# Minibinder variants against an ECF sigma factor

The target is an RNA polymerase sigma-70 factor of the ECF subfamily, from Bacteria.

Target sequence: MRIVTQIDTLSDAQLAQRALGGDRAAFGCLLGRHYDLMYRAAYRWSGRRADAEDVAQDVCIRLPRALRSWSGKGRFETWLYKVVLNAARDQGRKLARDGKLREAWANEPAPDPGCDDEAATRLWEAVRQLPPKQRMAVTLVYGEGVSHAEAAEAMDCAEATVSYHVHAARARLKTLMEEEAA

Starting binder sequence: MEERILRYLRKLIRKMRREGKPGYEAIFEFFASAVEKSARKGRELLAEALKELLGEIKPLIKILRKDGEEKIAKQAEKLYEIVKEVYEEVR

In silico complex, binder last:
Amino acid sequence: MRIVTQIDTLSDAQLAQRALGGDRAAFGCLLGRHYDLMYRAAYRWSGRRADAEDVAQDVCIRLPRALRSWSGKGRFETWLYKVVLNAARDQGRKLARDGKLREAWANEPAPDPGCDDEAATRLWEAVRQLPPKQRMAVTLVYGEGVSHAEAAEAMDCAEATVSYHVHAARARLKTLMEEEAA
Amino acid sequence: MEERILRYLRKLIRKMRREGKPGYEAIFEFFASAVEKSARKGRELLAEALKELLGEIKPLIKILRKDGEEKIAKQAEKLYEIVKEVYEEVR
């Protein structure tokens, strides 16, 4: 017999192990704990509420199977960032291939529910103009506050590669922000 | 602990905005975001972010001097010292 309140004290690794064993309450707890992370990461990537909701829901649906691929090493959130941002990137590539992202200029972006500063919104619109790897590195490091080592794990690359992308992104964003102000 | 860094960064951000320097404003906004977000994740992740931030501020200082921005470069040096002090407190 399991006491439900006790399940809320389990680590992500413990919840994942129980969920892999078929414990639906553990899986529900894991999703509930991390849904806000999934939505925020997807929203920061896309800038559109509906797209972020679609990605977060898609990840939730696929997570029982995807969880089998998590090694159990490192932070669960780091692995989850990889899953969410890869899903968001793949959705964006599909929308671009189908021509739907072209409409971004014709459709105003949905307000960022977590954004309180117009300058921060302007900055994140500029981030979305970056080459994909620079955009991913900045989203993880500056948007989610993960280390370069964690971002490297999420991006499946060397830590030095993340550092390079962050450096290149800052230089490009400085130029973009200066051009828009001029 | 991290609040000292954030207060100084917010001061820099406002100054860059007033001086019409949106490129440097954006860079300091990124630094503030990384510090704020990592602090919410806990002391160990904050320490990692601060160590990395020290490595990012040094090249920024060189770029600022190369661009002739000596006043901002001195402010970035002061930022470096504040970050270093806080890093030593949290590591």

All structures and outcomes described here are computed predictions, and none has been tested experimentally.

## Helix 2 and the surface it covers

Trial 1 makes the binder mutation K41->R, and the modelled interaction gets much stronger. This helix 2 lysine forms a salt bridge with target E77 and hydrogen bonds to target Y81 and the E144 backbone. Arginine instead pairs with target E150 and lies against V146, while staying near the like charge of target R75. Its broader charged group may suit this acidic patch, although the exchange of contacts does not clearly account for so large a gain. Binder F30 and S38 also pick up contacts with target W124 and G145, respectively. The variant becomes the incumbent, the design on which further mutations are made.

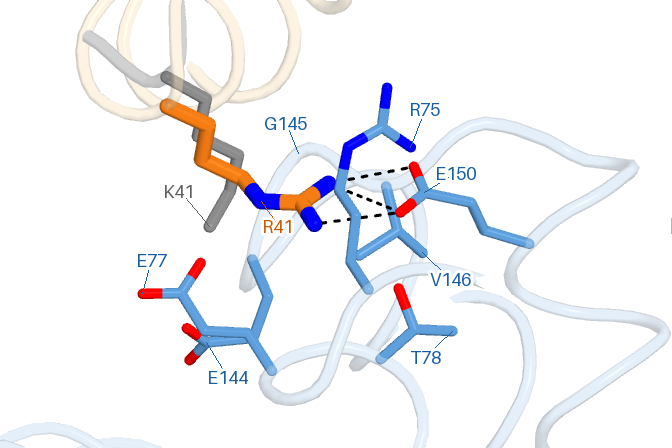
K41->R near target R75, E77, V146 and E150, with the old side chain in gray, the new one in orange and target residues in blue. Dashes in these pictures mark polar contacts in a single prediction; the discussion ignores those that don't recur across predictions.

In trial 2, P22->Y + A26->F is strongly disfavored by the calculation. In the incumbent, binder P22 rests against target M177, E178 and A181, and binder A26 against target L123. The variant cannot be placed reliably on the target, so its contacts are unknown. Aromatic rings may be too bulky here, but either mutation could be responsible.

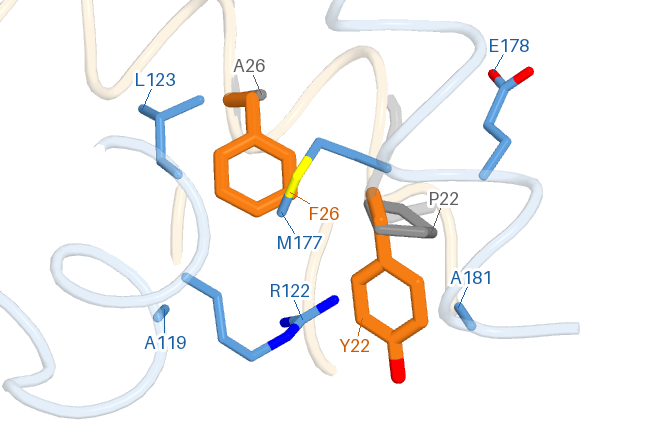
P22->Y + A26->F laid onto the incumbent's pose, with target L123, M177, E178 and A181.

Trial 3, F30->L + I63->D, strengthens the modelled interaction. Binder F30 reaches across a largely hydrophobic target patch formed by L123, W124, V127, V138, Y142, R170 and L173. Leucine keeps only L123 and Y142, while binder A26 gains target M177 and binder F31 gains target R170. The smaller side chain may let helix 2 settle more closely. Position 63, in helix 3, makes no lasting target contact before or after, but its contribution cannot be separated. Both mutations are carried forward.

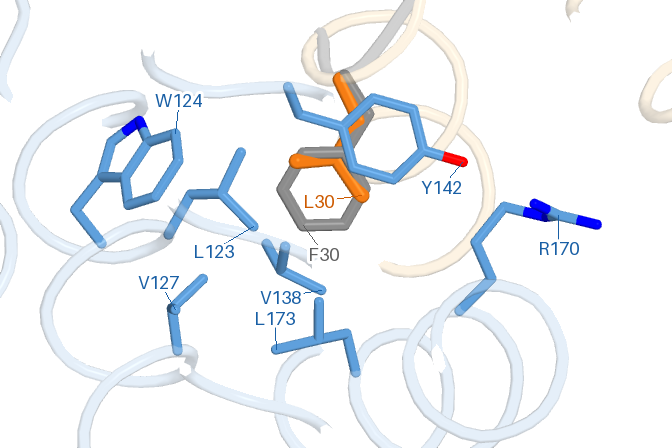
F30->L among target L123, W124, V138, Y142 and L173.

With L30->Y + F31->Y in trial 4, the modelled interaction becomes much weaker. Binder L30 normally touches target L123 and Y142, and binder F31 lies against target R170. No dependable arrangement emerges for the variant. Burying hydroxyl groups without hydrogen-bond partners is a plausible cost, though neither tyrosine can be singled out.

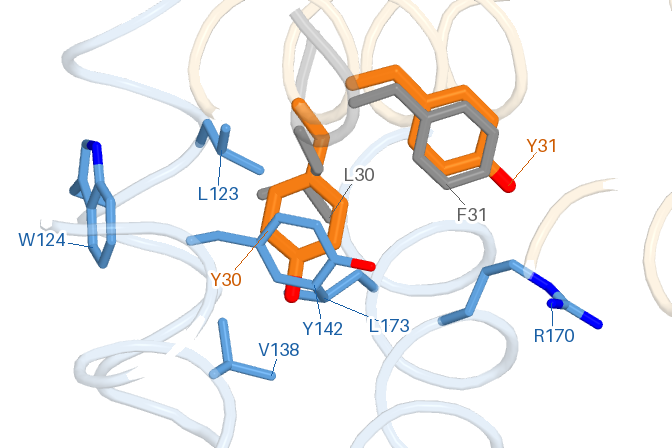
L30->Y + F31->Y beside target L123, Y142 and R170.

## Helix 3, facing target R75, H148 and R170

Trial 5 introduces E44->W and leaves the modelled interaction about the same. Neither side chain holds a steady contact with the target, so the added ring apparently has nothing to engage. Binder E52 regains a contact with target S147, without evident benefit, and the incumbent stays.

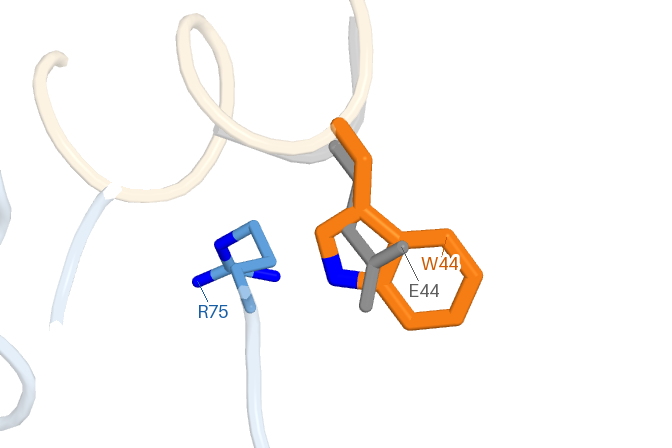
E44->W shown with target R75.

The mutation in trial 6, E52->S, is favored by the calculation. Binder E52 hydrogen bonds to target H148 but brings its negative charge close to target E159. Serine stays against H148 and bonds to its backbone, with no such charge pairing. Elsewhere, binder E56 adds packing against H148, and binder E48 trades a hydrogen bond to target S147 for a salt bridge with target R75. A shorter side chain may simply fit this spot better, and relief of repulsion need not be the cause. S52 joins the incumbent.

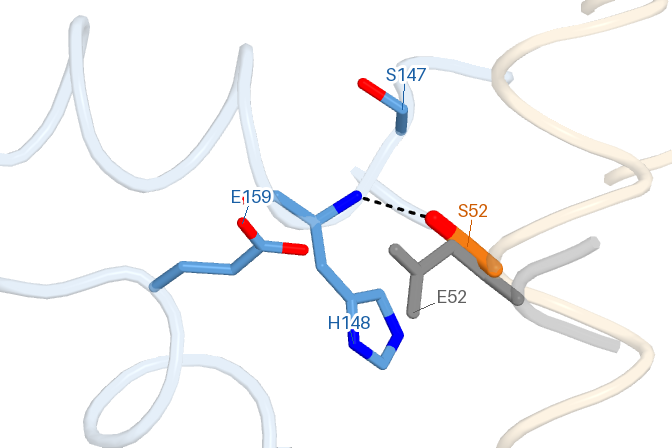
E52->S next to target S147, H148 and E159.

Trial 7 combines L45->W + E56->Y, which greatly weakens the modelled interaction. Binder W45 keeps the leucine's contact with target R75 and hydrogen bonds to target E150, while binder R41 loses its salt bridge to that residue. Binder E56 hydrogen bonds to target Y142 and H148 and forms a salt bridge with target R170. Of these polar links, tyrosine preserves only the one to H148. Binder F31 also loses contact with Y142 and R170. Disruption at either site could explain the decline.

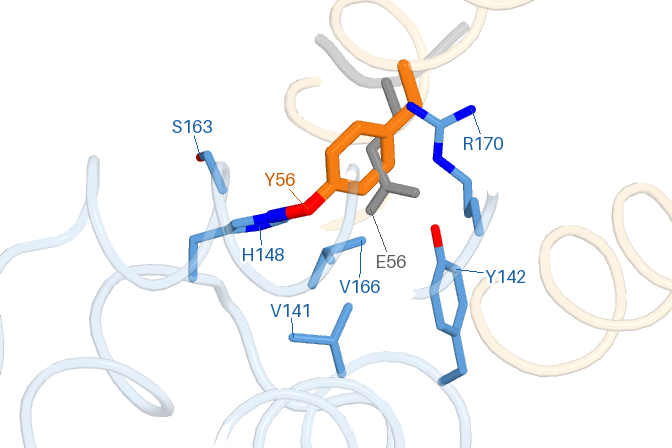
E56->Y among target Y142, H148, V166 and R170.

For E56->Q, in trial 8, the calculation shows no clear preference. Glutamine retains the hydrogen bonds to target Y142 and H148 and replaces the salt bridge to target R170 with hydrogen bonding. Binder E48 loses its salt bridge to target R75. Shape and hydrogen bonding thus seem to matter more at position 56 than a full charge. The incumbent keeps E56.

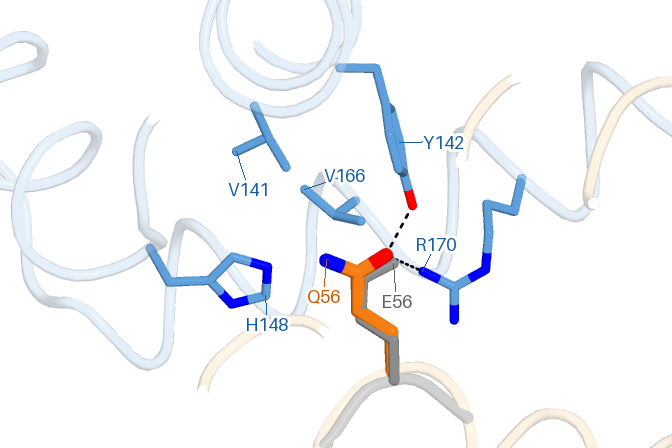
E56->Q with target Y142, H148 and R170.

Trial 9 tests L30->F + E56->W, and the calculation strongly disfavors the pair. The mutations enlarge both the binder leucine that meets target L123 and Y142 and the glutamate that links target Y142, H148 and R170. The variant's placement is too uncertain to read new contacts. Tryptophan is unlikely to reproduce the glutamate's polar links, but this trial alone cannot divide the loss between the two sites.

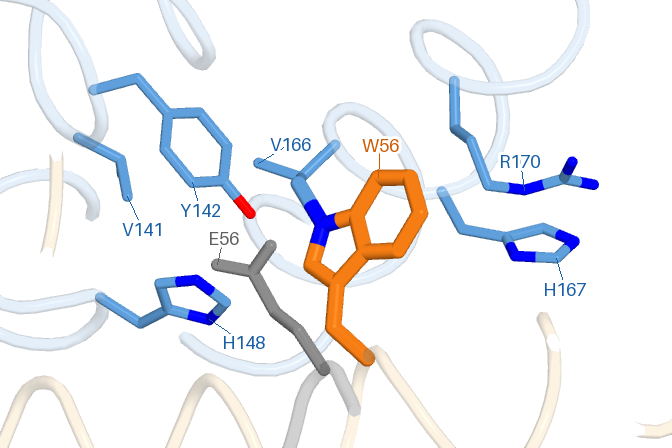
E56->W beside target Y142, H148, H167 and R170.

## Helix 2, from target A119 to the E144 region

After E25->F in trial 10, the modelled interaction is essentially unchanged. Binder E25 only grazes target A119, whereas phenylalanine lies against both A119 and M177. Binder R17 also gains a salt bridge to target D117, and binder L30 reaches target W124. The contacts do not explain why these additions bring no advantage, and the mutation is not kept.

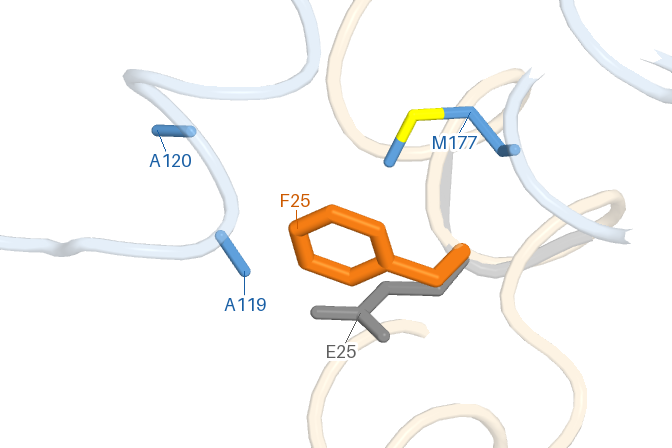
E25->F near target A119, A120 and M177.

Trial 11, A26->G + R41->K, comes out about level with the incumbent. Glycine gives up most of the alanine's packing against target L123 and M177. Binder R41 by now forms salt bridges with both target E77 and E150. Lysine exchanges these for hydrogen bonds to target Y81 and the E144 backbone, close to the positive charge of target R75. Set against trial 1, this suggests that arginine's advantage depends on the rest of the binder, or that the glycine offsets its loss. A26 and R41 remain.

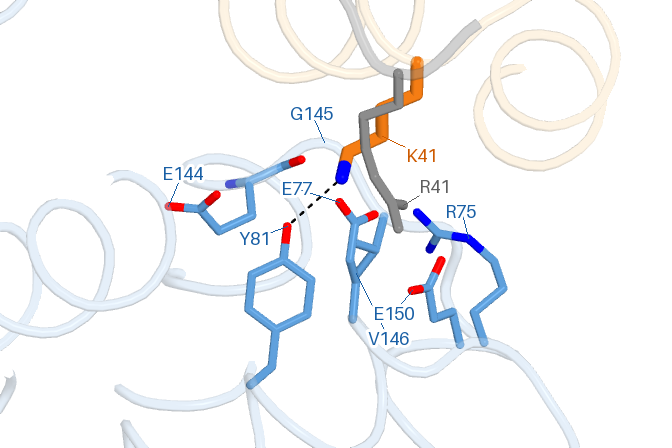
R41->K among target R75, E77, Y81, E144 and E150.

In trial 12, A34->F makes little difference to the modelled interaction. Binder A34 touches target Y142, and phenylalanine extends that contact to target V141 and G145. Binder E29 meanwhile comes near the like charge of target D117. There appears to be room for a ring here, but no net reward, so alanine is retained.

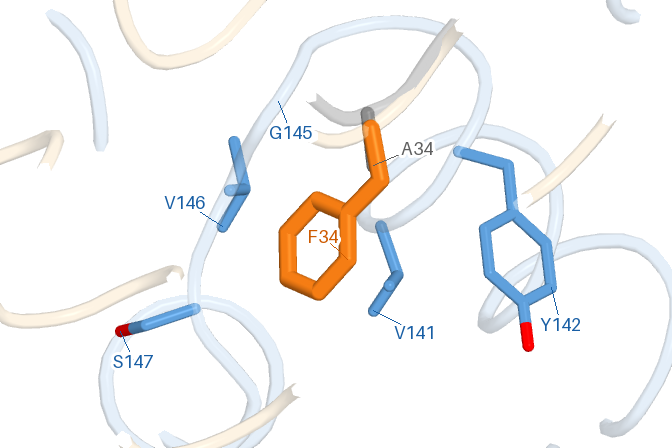
A34->F against target V141, Y142 and G145.

Trial 13 reverses a charge with K37->D, which the calculation neither favors nor disfavors. Binder K37 lies on target E144, close to the positive target R44. Aspartate keeps the E144 contact and forms a salt bridge with R44, while the binder's R40 comes close to the target's own R40. With both charges present on this part of the target, gains and losses may cancel. The incumbent is unchanged.

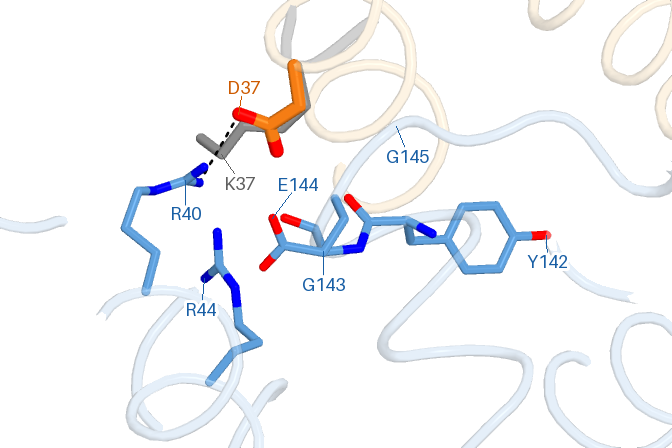
K37->D near target R40, R44 and E144.

## Around target E144 and H148

Pairing K37->R + S52->D in trial 14 leaves the modelled interaction much as it was. Binder R37 still touches target E144, and its like-charged neighbor becomes target R40 in place of R44. Binder D52 preserves the serine's bond to the target H148 backbone, although it returns a negative charge to the vicinity of target E159. That tolerance suggests that length may matter more than charge at position 52. Neither mutation is adopted.

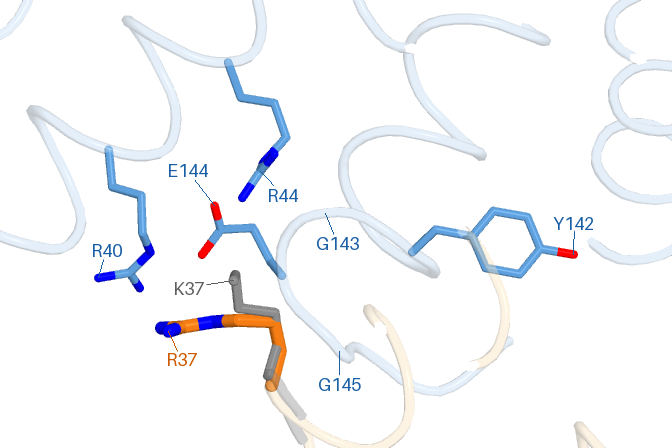
K37->R beside target R40, R44 and E144.

Trial 15 takes K37->R alone, with no appreciable change in the modelled interaction. Arginine again lies against target R40 and E144, exchanging one nearby positive charge for another. Since it is neutral by itself, the aspartate in trial 14 is probably close to neutral too. K37 stays in the incumbent.

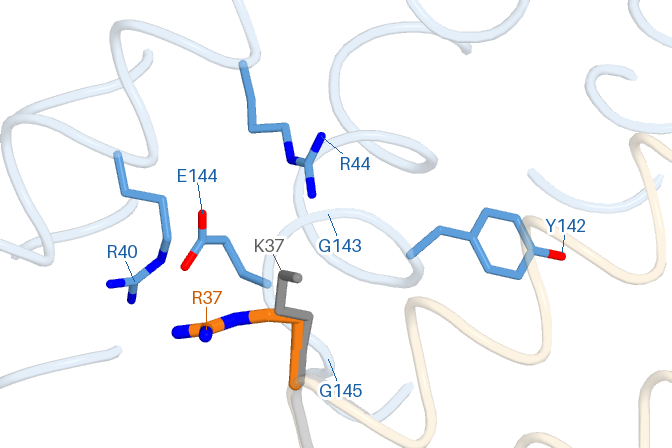
K37->R with target R40, R44, G143 and E144.

## Along the target helix from V166 to A181

Trial 16 makes P22->A, and the modelled interaction holds steady. Binder P22 sits against target M177, E178 and A181, which alanine only brushes, and binder E29 moves near the like charge of target D117. The proline's packing appears dispensable, but alanine offers no gain and is not carried forward.

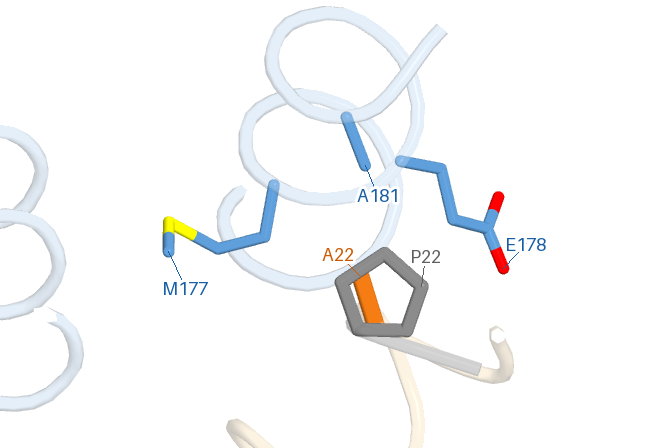
P22->A facing target M177, E178 and A181.

In trial 17, E56->W on its own makes the modelled interaction much weaker. Tryptophan contacts target V141, Y142, H148 and V166 and keeps a hydrogen bond to H148, but loses the hydrogen bond to Y142 and the salt bridge to target R170. Binder S52 also loses its packing against H148. Hydrophobic bulk seems unable to replace the polar network, and this mutation could by itself account for the outcome of trial 9.

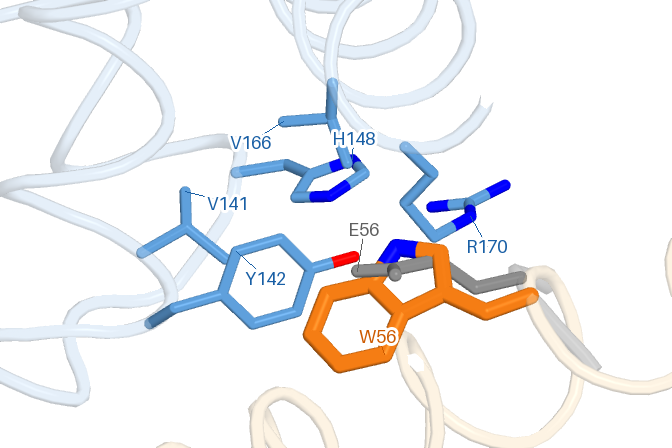
E56->W among target V141, Y142, H148, V166 and R170.

## The interface as a whole

The best design is the incumbent from trial 6, carrying F30->L + K41->R + E52->S + I63->D. Its modelled interaction is much stronger than that of the starting design, and its interface is predicted with confidence.

Final binder sequence: MEERILRYLRKLIRKMRREGKPGYEAIFELFASAVEKSARRGRELLAEALKSLLGEIKPLIKDLRKDGEEKIAKQAEKLYEIVKEVYEEVR

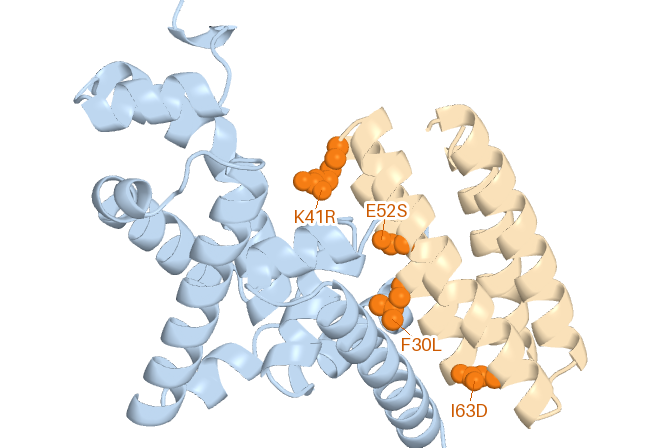
The final complex, with the target in pale blue, the binder in pale orange and the side chains that differ from the start as orange spheres.

The predictions favor a binder that surrounds target Y142 with hydrophobic packing from helix 2 and hydrogen bonding from helix 3. Binder A26, L30, F31 and A34 supply the packing across target L123, Y142, R170 and M177, although leucine at 30 is favored only as tested, together with D63. Position 56 calls for glutamate or glutamine, either of which links target Y142, H148 and R170. Position 52 suits a short polar residue that can bond to the H148 backbone, with serine favored over glutamate and aspartate tolerated. At 41, arginine pairs with target E77 and E150, though lysine does about as well in a later variant that also carries G26.

The clearest thing to avoid is tryptophan at 56. The calculation also disfavors paired aromatic mutations at 45 and 56 or at 22 and 26, and paired tyrosines at 30 and 31. Larger rings at 25, 34 or 44, alanine at 22, and aspartate or arginine at 37 are tolerated but add nothing to predicted binding.